# Fitting a minibinder to a GNAT-family toxin

How can a small protein cover a patch of hydrophobic side chains when positive charges line its edge? Burying nonpolar surface favors association, but taking water away from a charge is costly. This site on the GNAT-family toxin of a Parasutterella toxin-antitoxin system posed that problem. Nothing here was measured experimentally; structures and binding effects alike were predicted by computation.

The target: MLVFEKLEPAVHNRQQFSCGNEELDVFLKKYAAQNQRISQSTTHVLANTERREEILGFITLCSSSLSIEDLNPSDLRRLPRYPIPAIKIARLAVSSRFQGNKVGSALLGHAVRSALKVREDIGVRALIVDAKTPEVASFYTKFGFKKTKNSPLYLYLFV

The starting minibinder, 86 residues long: GPNYGNFKNEEEAQAYVDKFVDLARKKAPDEDINAVLSIIKEGARKAPDARDVLLARIRKHLAKVEDVPLFRKIFRLLIAVPRAGQ

Computed backbone of the complex, before any changes:
């Protein structure tokens, strides 16, 4: 059975993980657990309960905000003139072994669910992401993310 | 008063979302799931009150479901429903 679990270094095998992006691989191997210990960000993995050590993919989330200057004009009329409380998708990676198996969409759905759960206690209106490349931005726009006014690679989704 | 478009009331709109989730959980044929999806999408397009009810109900399911394949399908439903200004 597939599950989302908070990263546990004693359980999840970070050393075998490869997604084809060295920076993301290094983050999971060296920095994700450290950042989690100091509450800089939280990393969740998709795993199979029968083989929990194998990381199918991971998503790293932290708090952030979305400036009203970045919004598309159609969204501006419905919102207060304050910065919009948000959750940032700091990192999202799928193991090369599991690419094409809908792991990325499952991880993104987990980010949405996380925002909905946090919203019960703390105001959160949006997810945001810095896509870094047009190809990555296309993944997010496929799932309803909108490009910000001033940057085609900085995207947001009201949840 | 509220306009639910193609739906009789709030409860009927919620019932279509629940039907989608039930069909997805049972792994029903894609044609059956897509038929319900089409009804939900059209209903959301036609009336803002229906759209709000549909989105709220989808979010409720998304928050509770633990089965990852089903969870992913509910997330896809959420994204497929048009938002205001769409």
């Amino acid at each position: 059975m597939l599950v989302f679990e908070k990263l546990e270094p004693a359980v999840h095998n970070r050393q075998q993980f490869s997604c084809g992006n060295e920076e993301l691989d290094v983050f999971l191997k060296k920095y994700a657990a450290q950042n989690q210990r100091i509450s800089q960000s939280t990393t969740h993995v998709l795993a199979n309960t029968e083989r929990r050590e194998e990381i199918l993919g991971f998503i790293t989330l932290c708090s952030s905000s979305l400036s009203i200057e970045d919004l598309n004009p159609s969204d501006l009329r419905r919102l207060p003139r304050y910065p919009i409380p948000a959750i940032k998708i700091a990192r999202l990676a799928v193991s090369s072994r599991f690419q094409g198996n809908k792991v990325g969409s499952a991880l993104l759905g987990h980010a949405v669910r996380s925002a909905l759960k946090v919203r019960e206690d703390i105001g959160v209106r949006a997810l945001i992401v810095d896509a870094k490349t047009p190809e990555v931005a296309s993944f997010y726009t496929k799932f309803g993310f909108k490009k910000t006014k001033n940057s085609p690679l900085y995207l947001y989704l009201f949840v | 008063g509220p306009n639910y478009g193609n739906f009789k009331n709030e409860e009927e709109a919620q019932a279509y979302v629940d039907k989608f989730v039930d069909l997805a959980r049972k792994k029903a044929p894609d044609e059956d799931i897509n038929a319900v999806l089409s009804i939900i999408k059209e209903g959301a397009r036609k009336a803002p009150d229906a759209r709000d009810v549909l989105l709220a109900r989808i979010r409720k399911h998304l928050a509770k479901v633990e089965d990852v394949p089903l969870f992913r399908k509910i997330f896809r439903l959420l994204i497929a429903v048009p938002r205001a200004g769409q």

The binder met the target mainly through its helix 4, with help from helix 3 and the loop between them. Each trial was compared with the parent, meaning the best design up to that point.

## 1. R76→E

R76, on binder helix 4, lay against target F143, and this mutation reversed its charge. When assessed for binding, the variant was predicted to hold the target about as strongly as the parent, which was retained. E76 made no lasting contact, suggesting that the arginine's contact had been worth little.

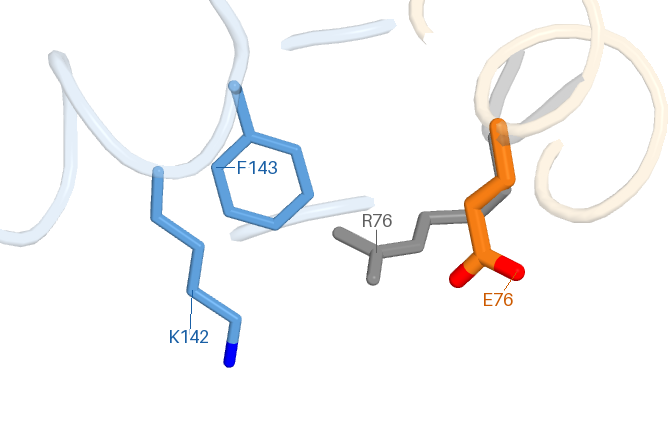
R76→E beside target K142 and F143, with the old side chain gray, the new one orange and target residues blue. Only one of the repeated predictions is pictured each time, with dashes for its possible hydrogen bonds; the text counts only contacts that most of the models share.

## 2. E66→L/F75→Y

Binder loop residue E66 grazed target L2, while F75 on helix 4 sat against target L108, G109, V112 and F143. The predicted interaction suffered badly, and the pair was dropped. No reliable bound arrangement emerged. Burying tyrosine's hydroxyl in a nonpolar patch may have been costly, though the two mutations were not separated.

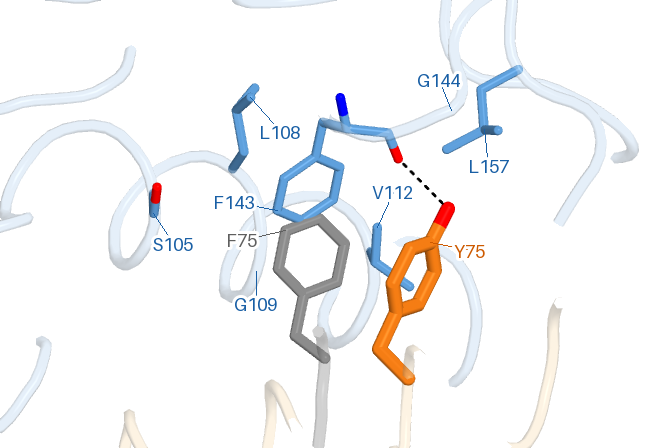
F75→Y with target S105, L108, G109, V112, F143, G144 and L157.

## 3. F71→L

F71, on binder helix 4, touched target F4, G109, H110 and R113. The calculation suggested that leucine would render this parent less potent at binding, so it was not adopted here. The variant could not be placed with confidence, leaving no contacts to explain the loss.

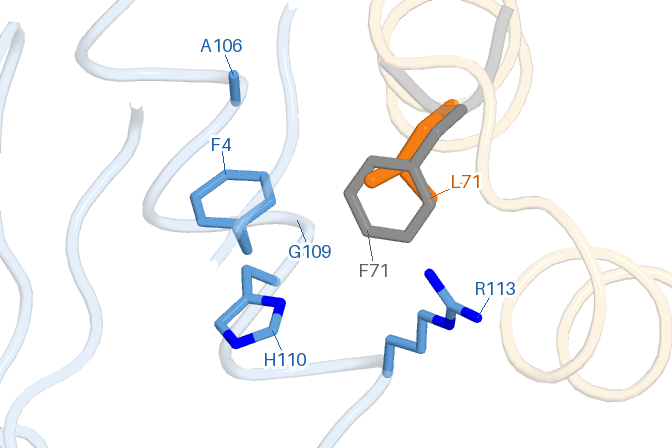
F71→L with target F4, A106, G109, H110 and R113.

## 4. F75→D

A short, charged side chain replaced the binder ring that covered target L108, G109, V112 and F143. By the model's reckoning, the variant was a far weaker binder than the parent, and F75 stayed. Its position on the target was uncertain, but aspartate probably sacrificed hydrophobic packing while bringing a charge that resisted burial.

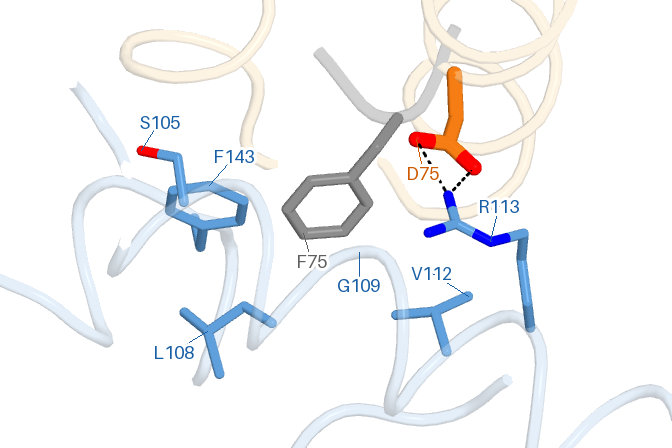
F75→D with target S105, L108, G109, V112, R113 and F143.

## 5. V65→W/F75→Y

In the binder's loop, V65 hydrogen-bonded through its backbone to target R113; F75 occupied the patch around target G109 and V112. Basically, the pair pushed predicted binding downward and was discarded. No dependable pose was found. Both tyrosine variants had now lost ground, casting suspicion on the hydroxyl without isolating it.

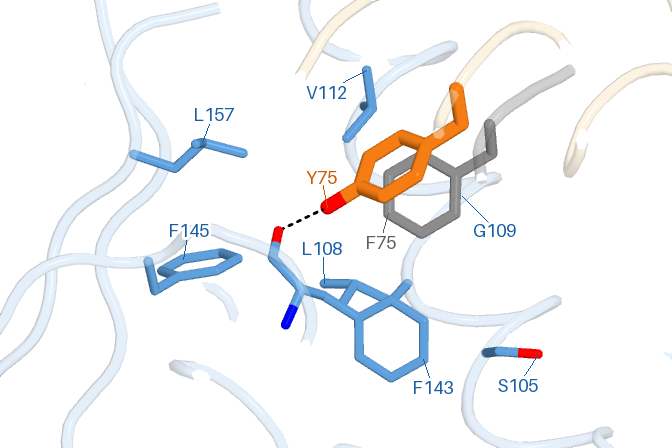
F75→Y with target S105, L108, G109, V112, F143, F145 and L157.

## 6. K64→F/F75→K

K64, on binder helix 3, had no steady partner, whereas F75 rested on target L108, G109, V112 and F143. The variant was computed to bind far less strongly than the parent and was set aside. Its placement was unresolved. Lysine on the hydrophobic patch seemed the likelier cause, although K64→F could have contributed.

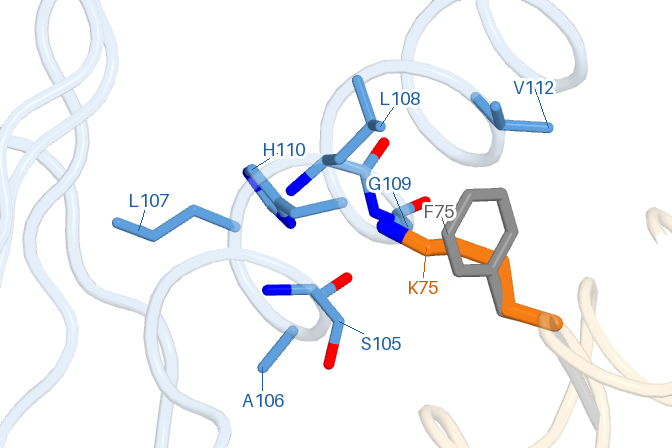
F75→K, laid onto the parent's pose, with target S105, A106, L107, L108, G109, H110 and V112.

## 7. R76→E/L78→F

On binder helix 4, R76 leaned on target F143 and L78 only brushed target V112. The modelled interaction benefited, and this variant became the parent.

F78 packed against target V112 and V159, while E76 had no stable contact. Since R76→E alone had been neutral, the gain probably came from the larger ring reaching nonpolar surface that leucine had scarcely used.

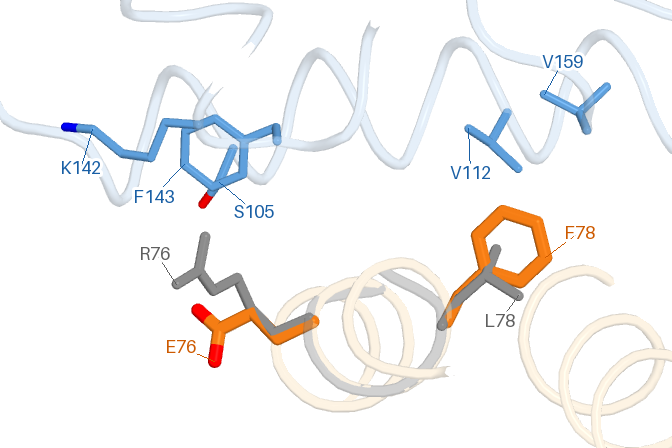
R76→E/L78→F with target S105, V112, K142, F143 and V159.

## 8. R59→T/R72→N

R59, on binder helix 3, contacted target L116 and V159 near the like charge of R119. Binder R72, on helix 4, touched target A106 and the positively charged K102. The mutations were expected to leave the binder less potent than the parent, and neither was kept.

T59 retained only target L116, and N72 only A106. Binder E66 gained a salt bridge to target R113, but binder F71 lost target F4. Lost packing may have outweighed any relief of charge repulsion.

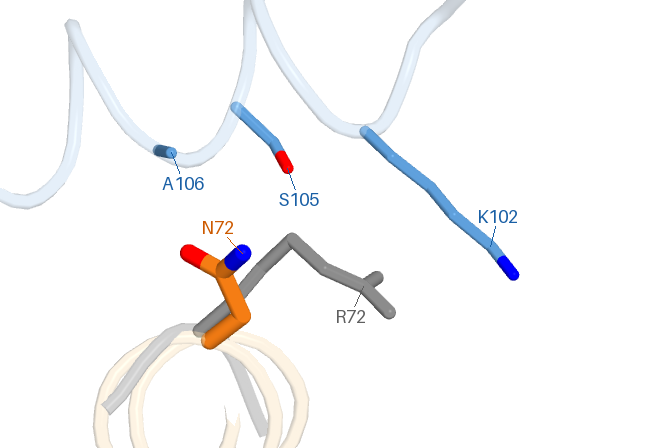
R72→N with target K102, S105 and A106.

## 9. E66→Y

In this parent, binder loop residue E66 just skimmed target R113. The model reckoned the tyrosine variant a weaker binder, so glutamate remained. Y66 did settle against R113, but binder F75 lost touch with target S105. The new contact perhaps failed to repay that shift, or the removal of a negative charge near the target's positive edge.

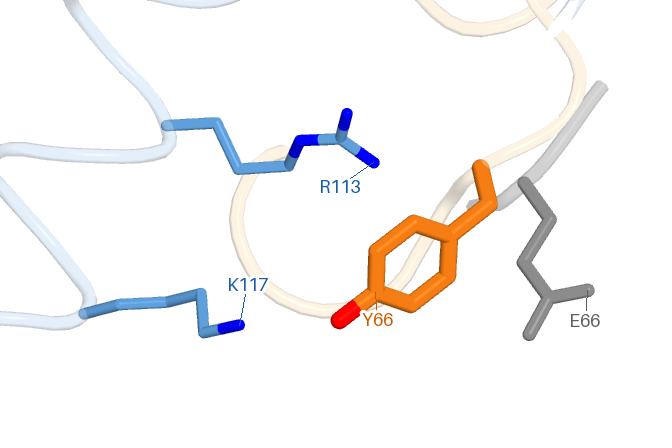
E66→Y with target R113 and K117.

## 10. R72→V

Binder R72 lay on target A106 and K102, holding its positive charge close to the lysine's. Valine pushed predicted binding sharply upward, and the variant became the parent.

V72 kept the A106 contact, and binder E76 now formed a salt bridge with target K102. Removing arginine plausibly eased repulsion and freed the lysine to pair with the glutamate. Asparagine had also removed the charge, but it was polar and had come with R59→T; compact, nonpolar valine may have suited the alanine better.

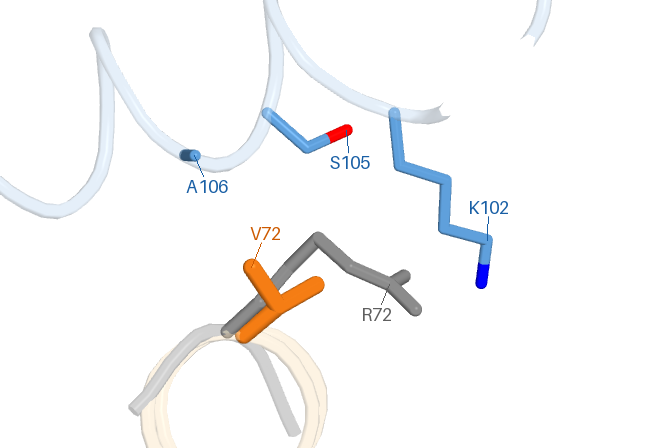
R72→V with target K102, S105 and A106.

## 11. F71→L

Binder F71 still touched target F4, G109, H110 and R113, now in a helix carrying V72, E76 and F78. Assessed in this setting, the leucine variant was predicted to bind far more strongly than the parent, and replaced it.

L71 gave up F4 but kept the other partners. Binder R59 picked up target V159, and binder V72 reached target S105. The smaller side chain may have let the altered helix settle more snugly. The same mutation had lost in trial 3, so its value evidently depended on its neighbors.

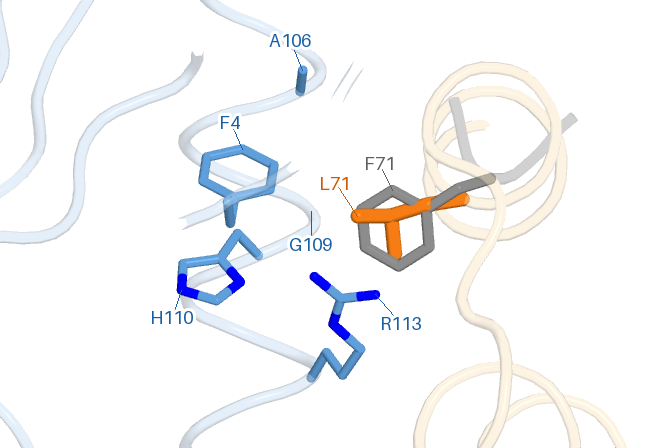
F71→L with target F4, A106, G109, H110 and R113.

## 12. F75→I

The binder's F75 ring spanned target S105, L108, G109, V112 and F143. With isoleucine the computed interaction suffered, and the parent stood. I75 reached only G109 and V112; binder L71 lost target H110, although binder V72 gained target K102. Hydrophobicity alone seemed insufficient here, since a branched side chain lacked the ring's flat, broad reach.

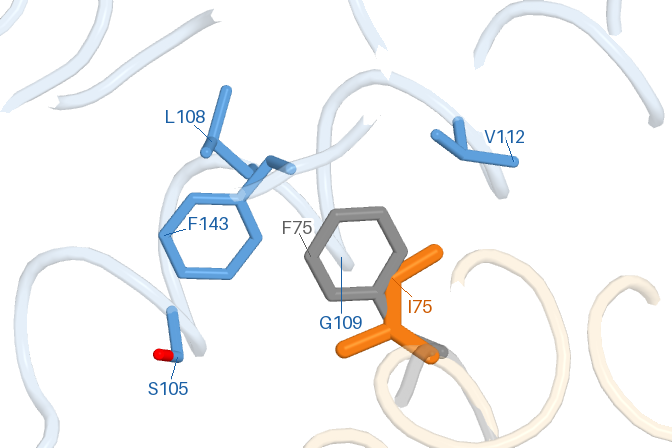
F75→I with target S105, L108, G109, V112 and F143.

## 13. V68→N/F78→M

On binder helix 4, V68 nestled against target strand residues L2, V3, F4 and L46, while F78 touched target V159. Together the mutations were predicted to render the binder far less potent, and both were rejected.

N68 held only L2, and M78 contacted target V112 instead of V159. New contacts from binder L62 to target V112 and binder L71 to target F4 did not compensate. A polar amide probably suited the nonpolar strands poorly, though methionine's share of the loss remained unknown.

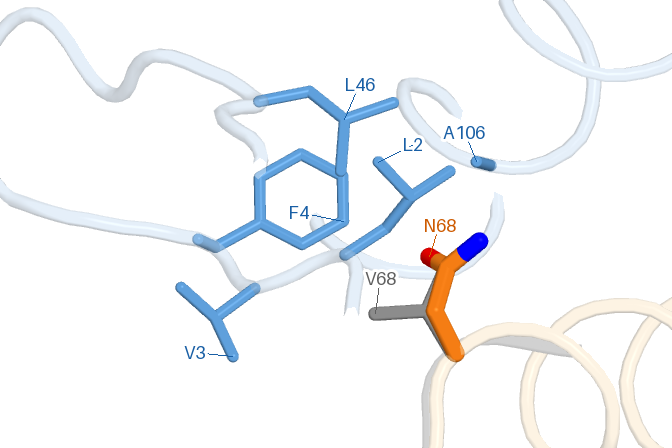
V68→N with target L2, V3, F4, L46 and A106.

## 14. L62→F/L71→K

L62, on binder helix 3, rested on target L116, and binder L71 on target G109, H110 and R113. By the model's estimate, this variant was a far weaker binder, so both leucines stayed.

The binder adopted a different pose, with F62 on target V112 and V159, and K71 on target L116 and V159 near the positive R119. Added bulk, added charge or both may have made the original fit unfavorable.

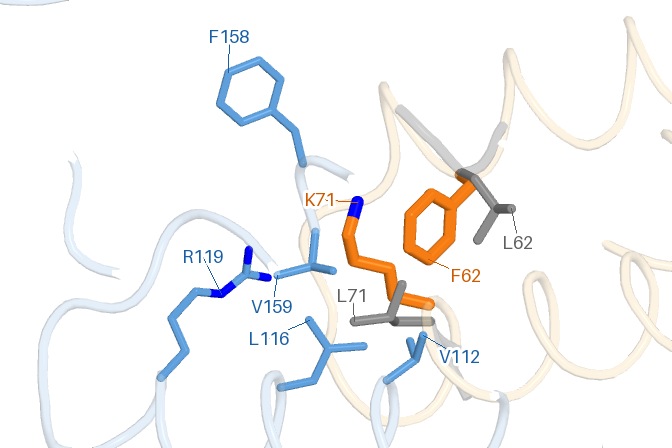
L62→F/L71→K, with the old binder laid onto the new pose, beside target V112, L116, R119, F158 and V159.

## 15. V68→I

Binder V68, which contacted target L2, V3, F4 and L46, grew by one carbon. Basically, this moved predicted binding almost nowhere, and valine was retained. I68 kept L2, F4 and L46 but not V3, suggesting that the strands tolerated a slightly larger aliphatic group without rewarding it.

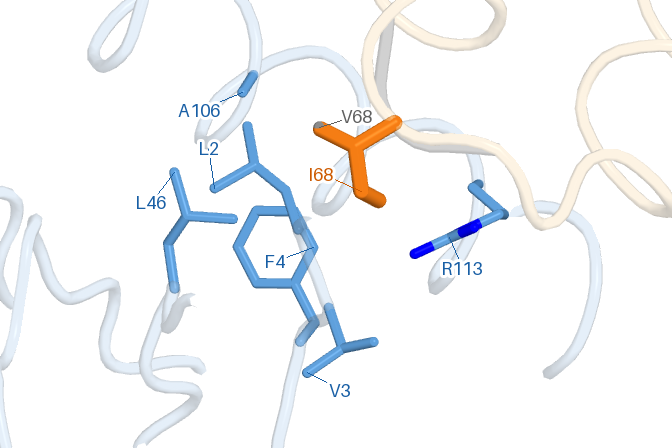
V68→I with target L2, V3, F4, L46, A106 and R113.

## 16. E66→Q

Binder E66 made only glancing contact with target R113 and K117. The glutamine variant was predicted to bind about as strongly as the parent, which was kept. Q66 brushed the same residues, so the charge appeared to matter little here. Tyrosine's earlier cost may therefore have owed more to bulk, although that parent was different.

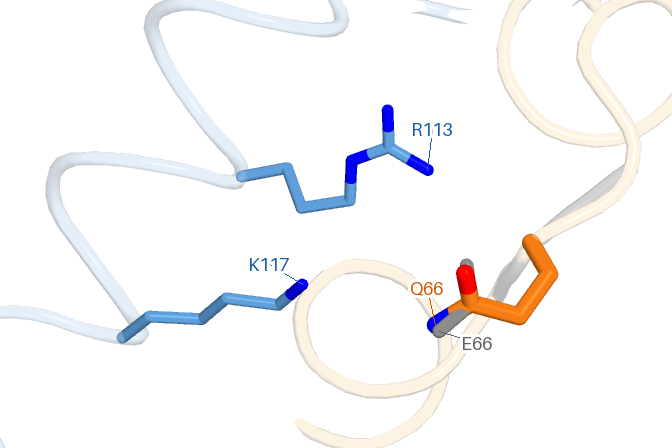
E66→Q with target R113 and K117.

## What this target wanted from a binder

The best design came from trial 11. It carried F71→L/R72→V/R76→E/L78→F and was predicted to bind far better than the start, through a confidently modelled interface.

Its sequence: GPNYGNFKNEEEAQAYVDKFVDLARKKAPDEDINAVLSIIKEGARKAPDARDVLLARIRKHLAKVEDVPLLVKIFELFIAVPRAGQ

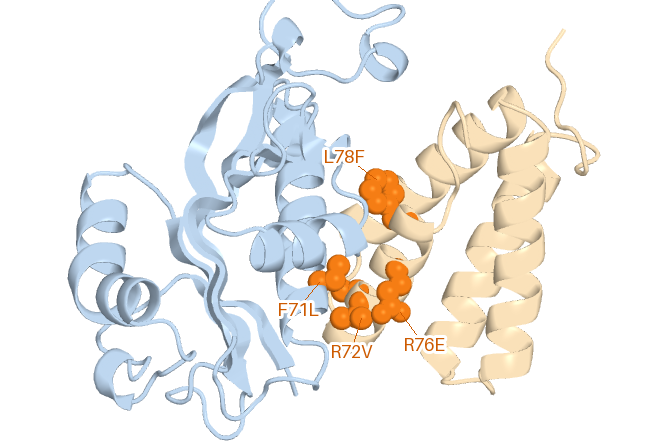
The whole final complex, with the target pale blue, the binder pale orange and the side chains that differ from the start as orange spheres.

The predictions favored a hydrophobic face on binder helix 4, with each side chain sized to its place. Position 75 did best with phenylalanine, spread across the target helix around G109 and onto F143. Position 68 accepted valine or isoleucine against the target strands, and phenylalanine at 78 reached target V159. Leucine beat phenylalanine at 71, but only in the helix already changed at 72, 76 and 78. Binder I79 on target F143, binder R59 and L62 on target L116, and the backbone bond from binder V65 to target R113 completed the interface, though none was tested alone.

At the edge, the predictions favored a small nonpolar residue at binder position 72, with glutamate at 76 available to pair with target K102, and either glutamate or glutamine over tyrosine at binder position 66. They disfavored arginine beside target K102, and every variant that put a charged or more polar side chain at binder position 68, 71 or 75.